# Interface edits in a minibinder for a putative transposase

The starting design is an 83-residue helical minibinder that rests three of its helices against a putative transposase from Bacillota.

Target sequence: MTVAIYSATQEFVLETRKNMPKRLVSVSGILHYLGVSTSGYYAWRSHTPSKTEMHREQMKEKIQDIYHKSHENYGAPKITAVLRQQGVPTSERTIGIYMHDMGIHAQ

Starting design: GPYLSEKERFIYVFEGKENPRMREINRDFKRYLRNKRGKSKKELEKEAKRLEKKFEAAGIKDEFLKLAIRYMVHVMKKVVEAA

Folding the sequences together gives this model.
């Protein structure tokens, strides 16, 4: 998964520059070591997530938080109710699809 | 020769050619990345946990190499997360 590698590489580069400012860090060297494209990394870095992508990720975070706080007991109906109470417009069908994609279900 | 660019020195040290324990860590990590295709999330997670434990047990003391090992573990966790 190239995107996972790119994000981890950015974090490593930033951490190294913060903690070891005198050590030179070659992004192209790291990516060559990993066997992935340098041009792909810079294209990925400059990408601004669409509003749809941001919404999807935010929804996953909200669902995961509610699911965790319920000790993995809540299914789509209860998670939907909690989200609506928080002012998040959604439906049980939508939440069910998210939970399926996330690999979680009511215990 | 004896004069290496910073990029070459970084790659050489990061790949662990000067440190046999780091060389083994490097080999294991590259193999994990090469072999991830076609494996289940559970298989990838089990192998990542095994490698994390093995890398920690290697006792690497160099501060940059310790950071590099932490990066390798982070990459493996991201691979599992994306599976």

Binder helices 1 and 2 surround target Y33 with F14, E15, N26, F29 and K30. Helix 4 runs along the target from A4 to R23, with binder Y71 near its middle. Structures and binding outcomes alike are computational estimates, and none has been measured.

Every edit is made in the binder, on the current lead, which at first is the starting design.

## F10→E/K36→E

The sequence containing F10→E/K36→E is predicted to bind about as tightly as the current lead and is not kept. Binder position 10 gives up its packing on target I30 and only grazes R23, while E36 settles against target M1. New contacts from binder K30 and F64 may offset the lost ring.

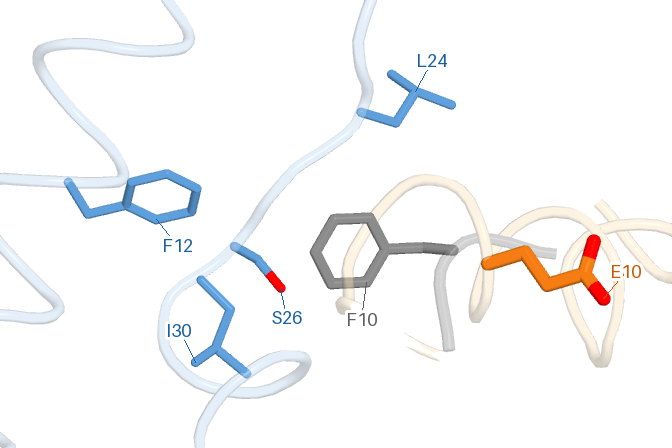
F10→E near target F12, L24, S26 and I30, with the old side chain gray, the new one orange and target residues blue. Dashes in these pictures mark polar contacts in a single prediction; the text counts only contacts that most of the models share.

## F10→Y

Modelling F10→Y indicates that it hurts binding. Binder F10 lies against target I30, where an added hydroxyl could be costly to bury. The mutant cannot be placed reliably, so this remains a guess.

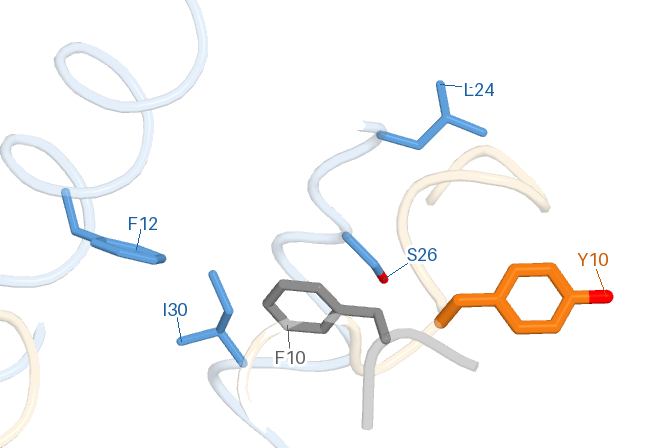
F10→Y laid onto the earlier pose, beside target F12, L24, S26 and I30.

## E15→Q

After E15→Q, the binder is predicted to bind more loosely. Both side chains rest on target Y33, and small contacts come and go elsewhere. These shifts do not clearly explain the cost of removing the charge.

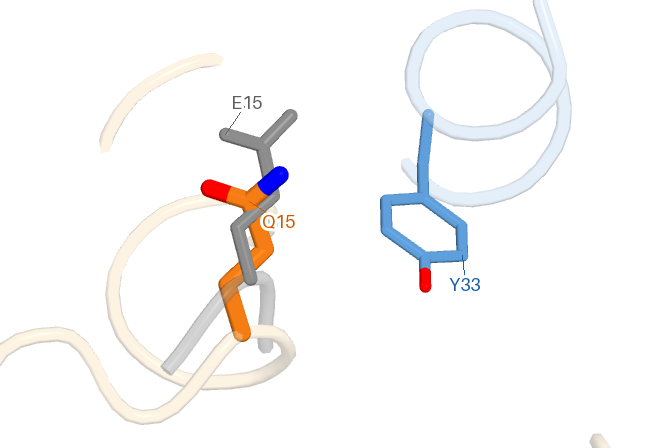
E15→Q beside target Y33, with the old binder laid onto the new pose.

## Y71→F

The predicted interface for Y71→F is about as good as the current lead's, and the edit is not kept. The ring retains target F12, I30 and L34 but loses A8 and the hydrogen bond to T9, suggesting that the hydroxyl adds little.

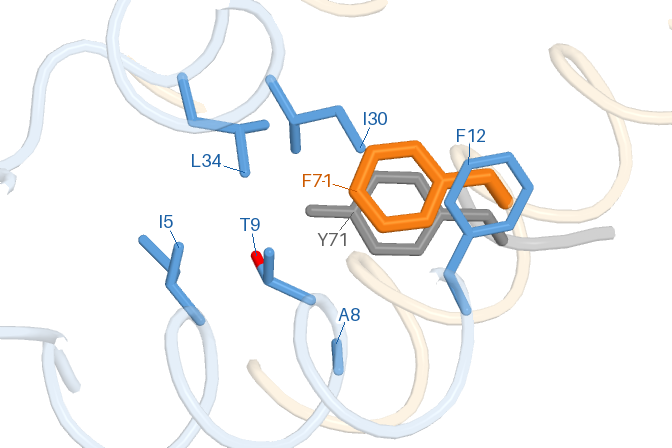
Y71→F among target A8, T9, F12, I30 and L34.

## F14→A/K30→L

F14→A/K30→L is flagged for a possible loss of predicted affinity. Binder A14 has no steady hold on target Y33, while L30 keeps that contact and adds target L34. Either edit could be responsible.

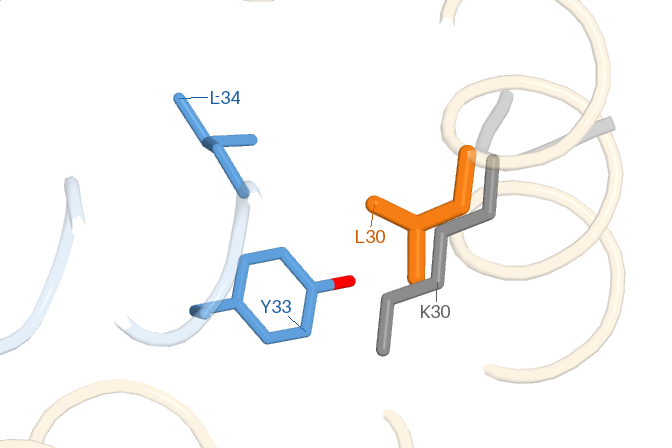
K30→L beside target Y33 and L34.

## K7→M

It would seem that K7→M leaves predicted affinity lower. This helix 1 side chain shifts from target S28 and G29 to G29 and H32. Losing the serine contact or the charge may matter, but the contacts do not settle it.

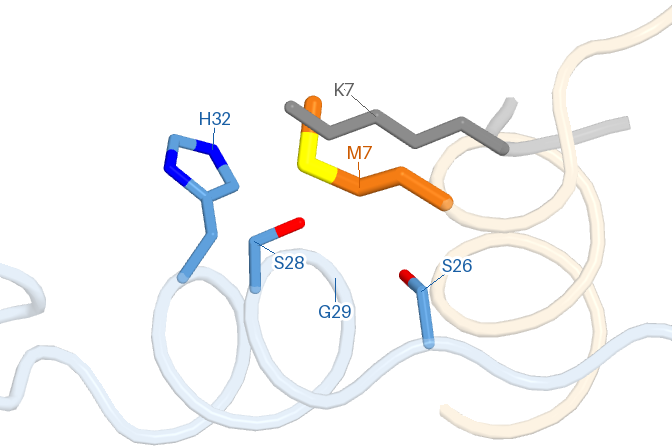
K7→M near target S26, S28, G29 and H32.

## F64→D/H74→L

The sequence containing F64→D/H74→L is predicted to bind far more tightly and becomes the current lead. On helix 4, binder position 64 exchanges packing against target F12, M20 and R23 for a salt bridge to R23. Binder L74 loses histidine's hydrogen bond to target E11 but still touches A8 and E11 and now reaches F12.

Aspartate complements the arginine's charge, and leucine plausibly suits the nonpolar face of the target helix. Their contributions cannot be separated here.

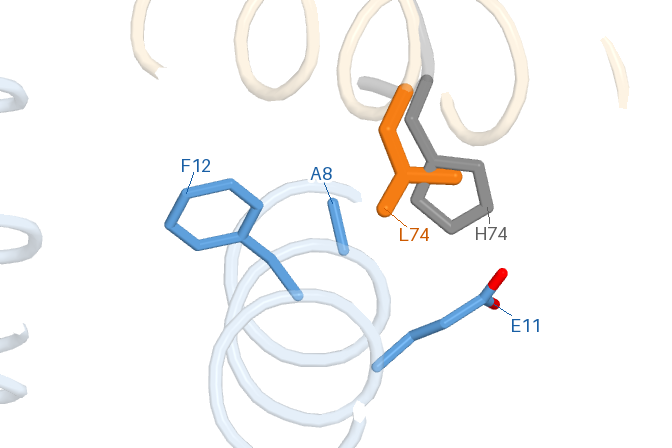
H74→L against target A8, E11 and F12, with the old binder laid onto the new pose.

## Y71→F/L74→N

Evaluation of Y71→F/L74→N predicts that the pair hurts binding. Binder F71 keeps its packing without the hydrogen bond to target T9. Binder N74 gains a hydrogen bond to target E11 but gives up leucine's packing on A8, E11 and F12. Since Y71→F alone is roughly neutral in the starting design, position 74 is the likelier cause.

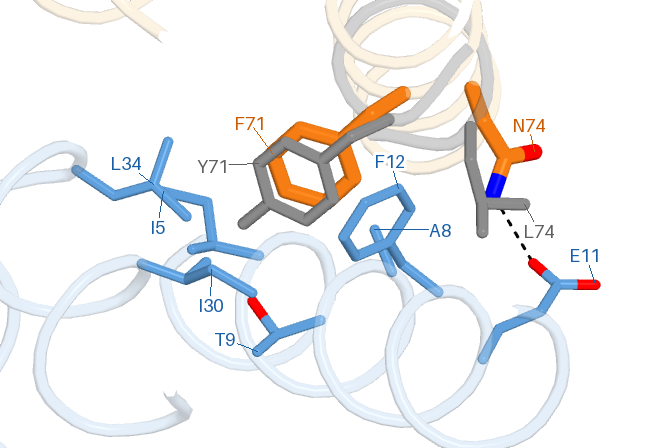
Y71→F/L74→N among target A8, T9, E11, F12, I30 and L34.

## V75→D

After V75→D, the binder is expected to bind far more loosely. Binder V75, on helix 4, sits against target A8. No dependable pose emerges for the mutant, but burying a carboxylate against a methyl group would plausibly be expensive.

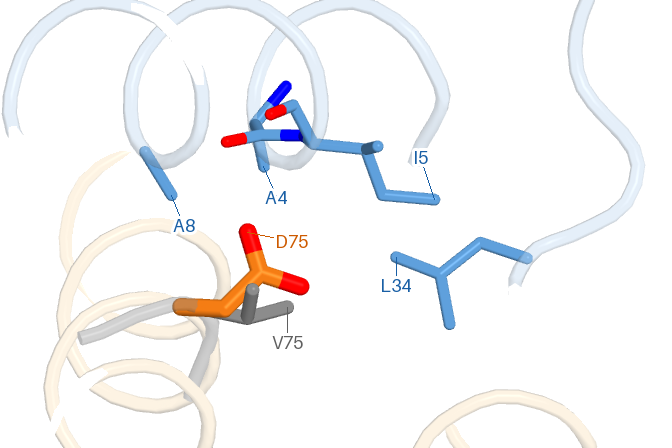
V75→D laid onto the earlier pose, near target A4, I5, A8 and L34.

## F14→A

The modelled interface for F14→A is likely better than the current lead's, so the edit is carried forward. Alanine still touches target Y33, and binder F10 and I11 now reach that ring too. Removing bulk may let helix 1 settle closer. This casts suspicion on K30→L in the earlier pair, although the background sequence differs.

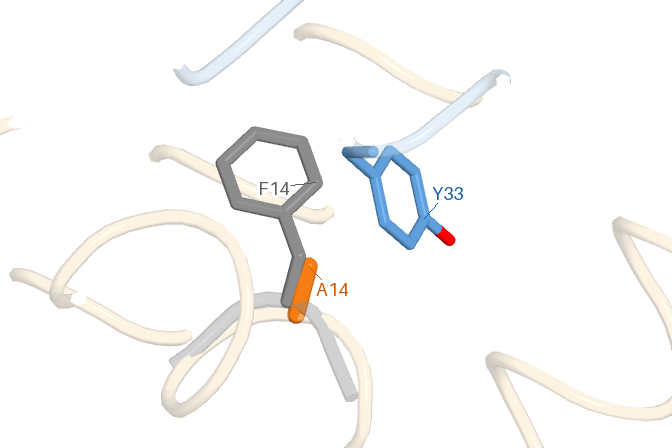
F14→A beside target Y33.

## I11→R/K36→A

I11→R/K36→A is flagged for a possible gain in predicted affinity, and both edits join the current lead. Binder R11 preserves isoleucine's packing against target H32 and Y33 and adds a hydrogen bond to H32, as its long stem and polar tip allow. Binder A36 largely withdraws from target M1. The new bond is an appealing explanation, but neither edit is tested alone.

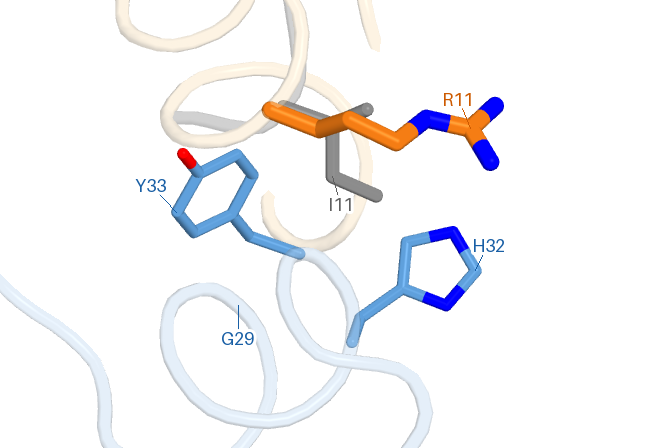
I11→R near target G29, H32 and Y33.

## A14→M/D64→E

It would seem that A14→M/D64→E leaves computed affinity far lower. Binder M14 still touches target Y33, and E64 still pairs with target R23. Elsewhere, binder R11, L67 and Y71 lose target Y33, T16 and A8, respectively. The longer side chains may disturb the fit, though the share of each is unknown.

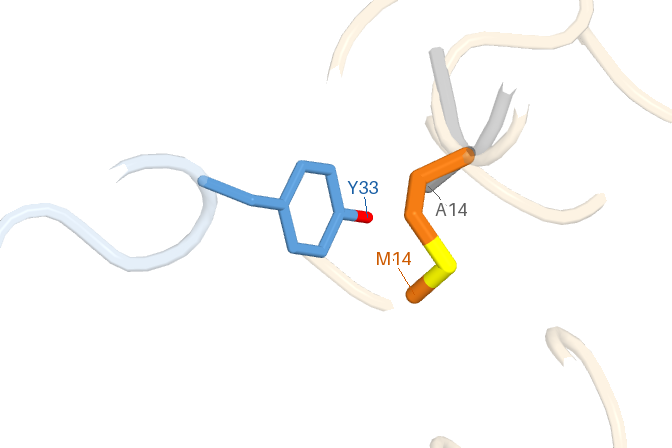
A14→M beside target Y33.

## R70→W/Y71→L

The sequence containing R70→W/Y71→L is expected to bind with roughly unchanged tightness, so the current lead stands. Binder L71 holds only target F12 and I30, losing A8, T9 and L34. Binder W70 covers target F12, E15 and T16, where arginine only brushes the surface. One edit may compensate for the other.

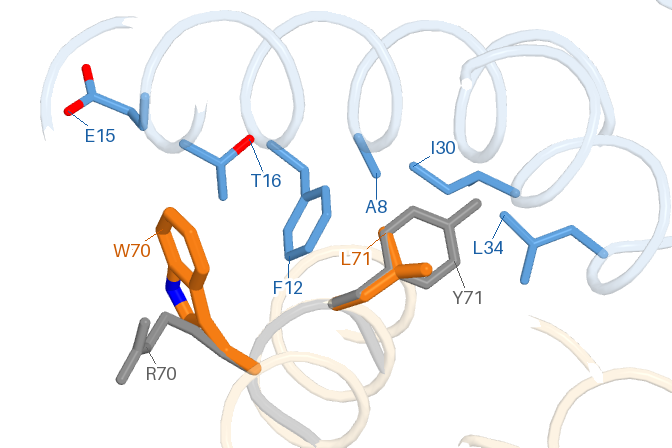
R70→W/Y71→L near target F12, E15, T16 and I30, with the old binder laid onto the new pose.

## N26→S/Y71→F

When modelled, N26→S/Y71→F hurts binding. On helix 2, binder S26 keeps the hydrogen bond to target Y33 but no longer packs against it, while F71 loses target T9. Given the earlier tolerance of Y71→F, the shorter side chain at position 26 is the likelier cause.

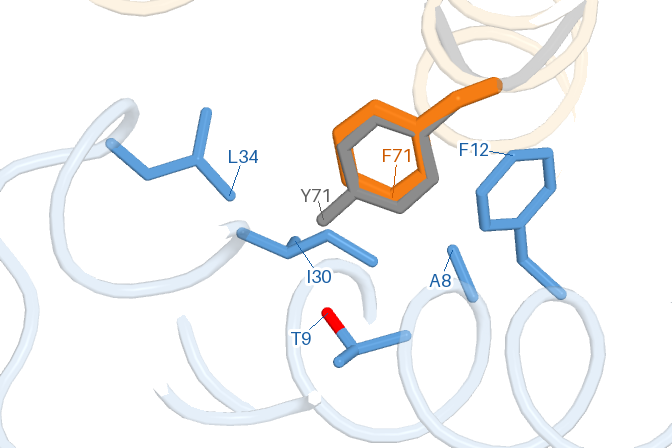
Y71→F among target A8, T9, F12, I30 and L34, with the old binder laid onto the new pose.

## E6→K/K78→F

After E6→K/K78→F, the binder is expected to bind much as before, and neither edit is kept. Binder K6 retains target L24 but loses S26. Binder F78 stays on target A4, S7 and A8 and replaces the salt bridge to E11 with packing, which may be an even exchange.

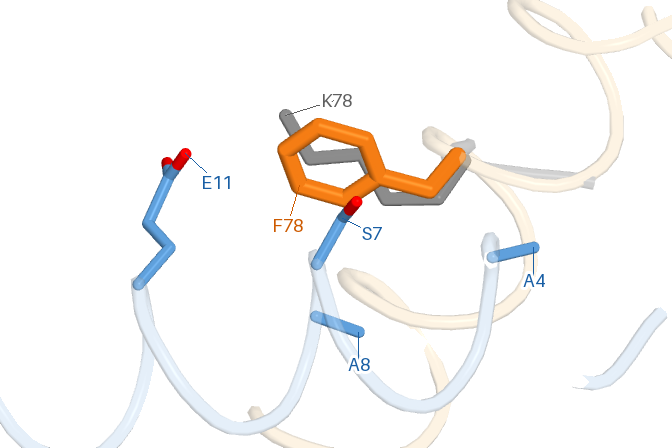
K78→F against target A4, S7, A8 and E11.

## K7→L

The predicted interface for K7→L is about level with the current lead's, so lysine stays. Leucine keeps target S28 and adds H32. The charge therefore looks dispensable here, and methionine's earlier result may instead reflect its loss of target S28.

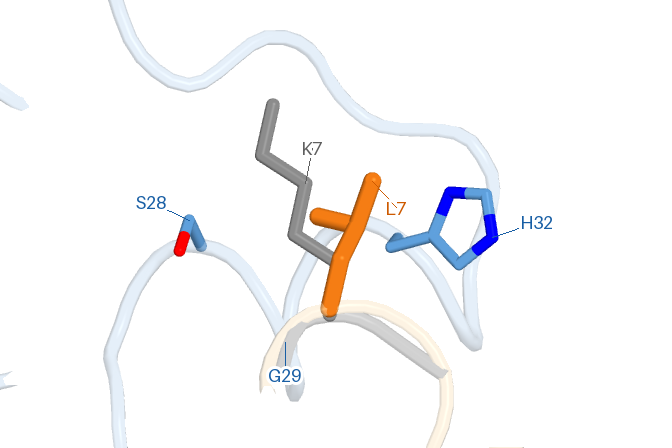
K7→L near target S28, G29 and H32, with the old binder laid onto the new pose.

## V75→Y

V75→Y is flagged for a large loss of predicted affinity. Tyrosine reaches target A4, I5 and L34 as well as A8, but binder F29, L33 and K78 lose target L34, M1 and S7, respectively. The ring may wedge the surfaces apart at a site sized for valine.

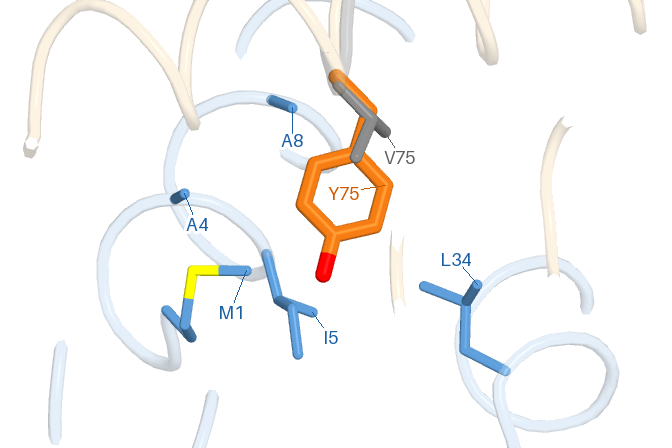
V75→Y among target M1, A4, I5, A8 and L34, with the old binder laid onto the new pose.

## The design with I11→R/F14→A/K36→A/F64→D/H74→L

The best design overall carries these five edits and is predicted to bind far better than the start, with a confidently modelled interface.

Final sequence: GPYLSEKERFRYVAEGKENPRMREINRDFKRYLRNARGKSKKELEKEAKRLEKKFEAAGIKDEDLKLAIRYMVLVMKKVVEAA

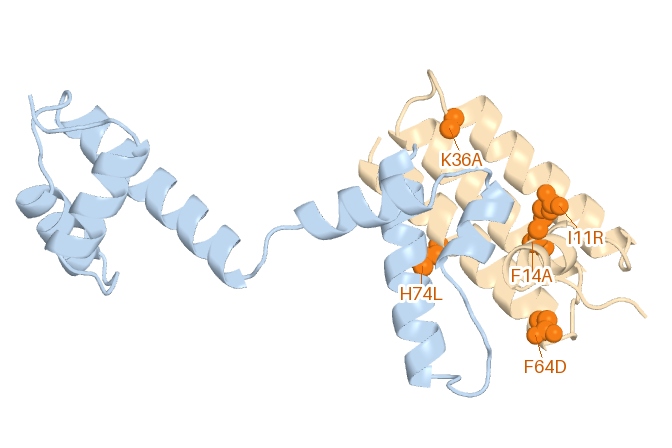
The final complex, with the target pale blue, the binder pale orange and side chains that differ from the start as orange spheres.

## What this target wants from a binder

The predictions favor close nonpolar packing from helix 4 onto target A8, F12, I30 and L34. That means leucine at binder position 74, valine at 75 and a hydrophobic side chain at 71, where the hydroxyl appears optional. The best design also pairs a short acid, binder D64, with target R23, although that position is only ever edited alongside another.

Around target H32 and Y33, the predictions favor a small alanine at binder position 14 and glutamate at 15. Paired edits lend weaker support to arginine at 11, asparagine at 26 and lysine at 30. Binder positions 6, 70 and 78 appear more forgiving.

The models argue most strongly against aspartate or tyrosine at binder position 75 and against lengthening 14 and 64 together. They also disfavor tyrosine at 10, methionine at 7 and probably asparagine at 74. Added contacts appear to be worth little when they cost the fit of neighboring residues.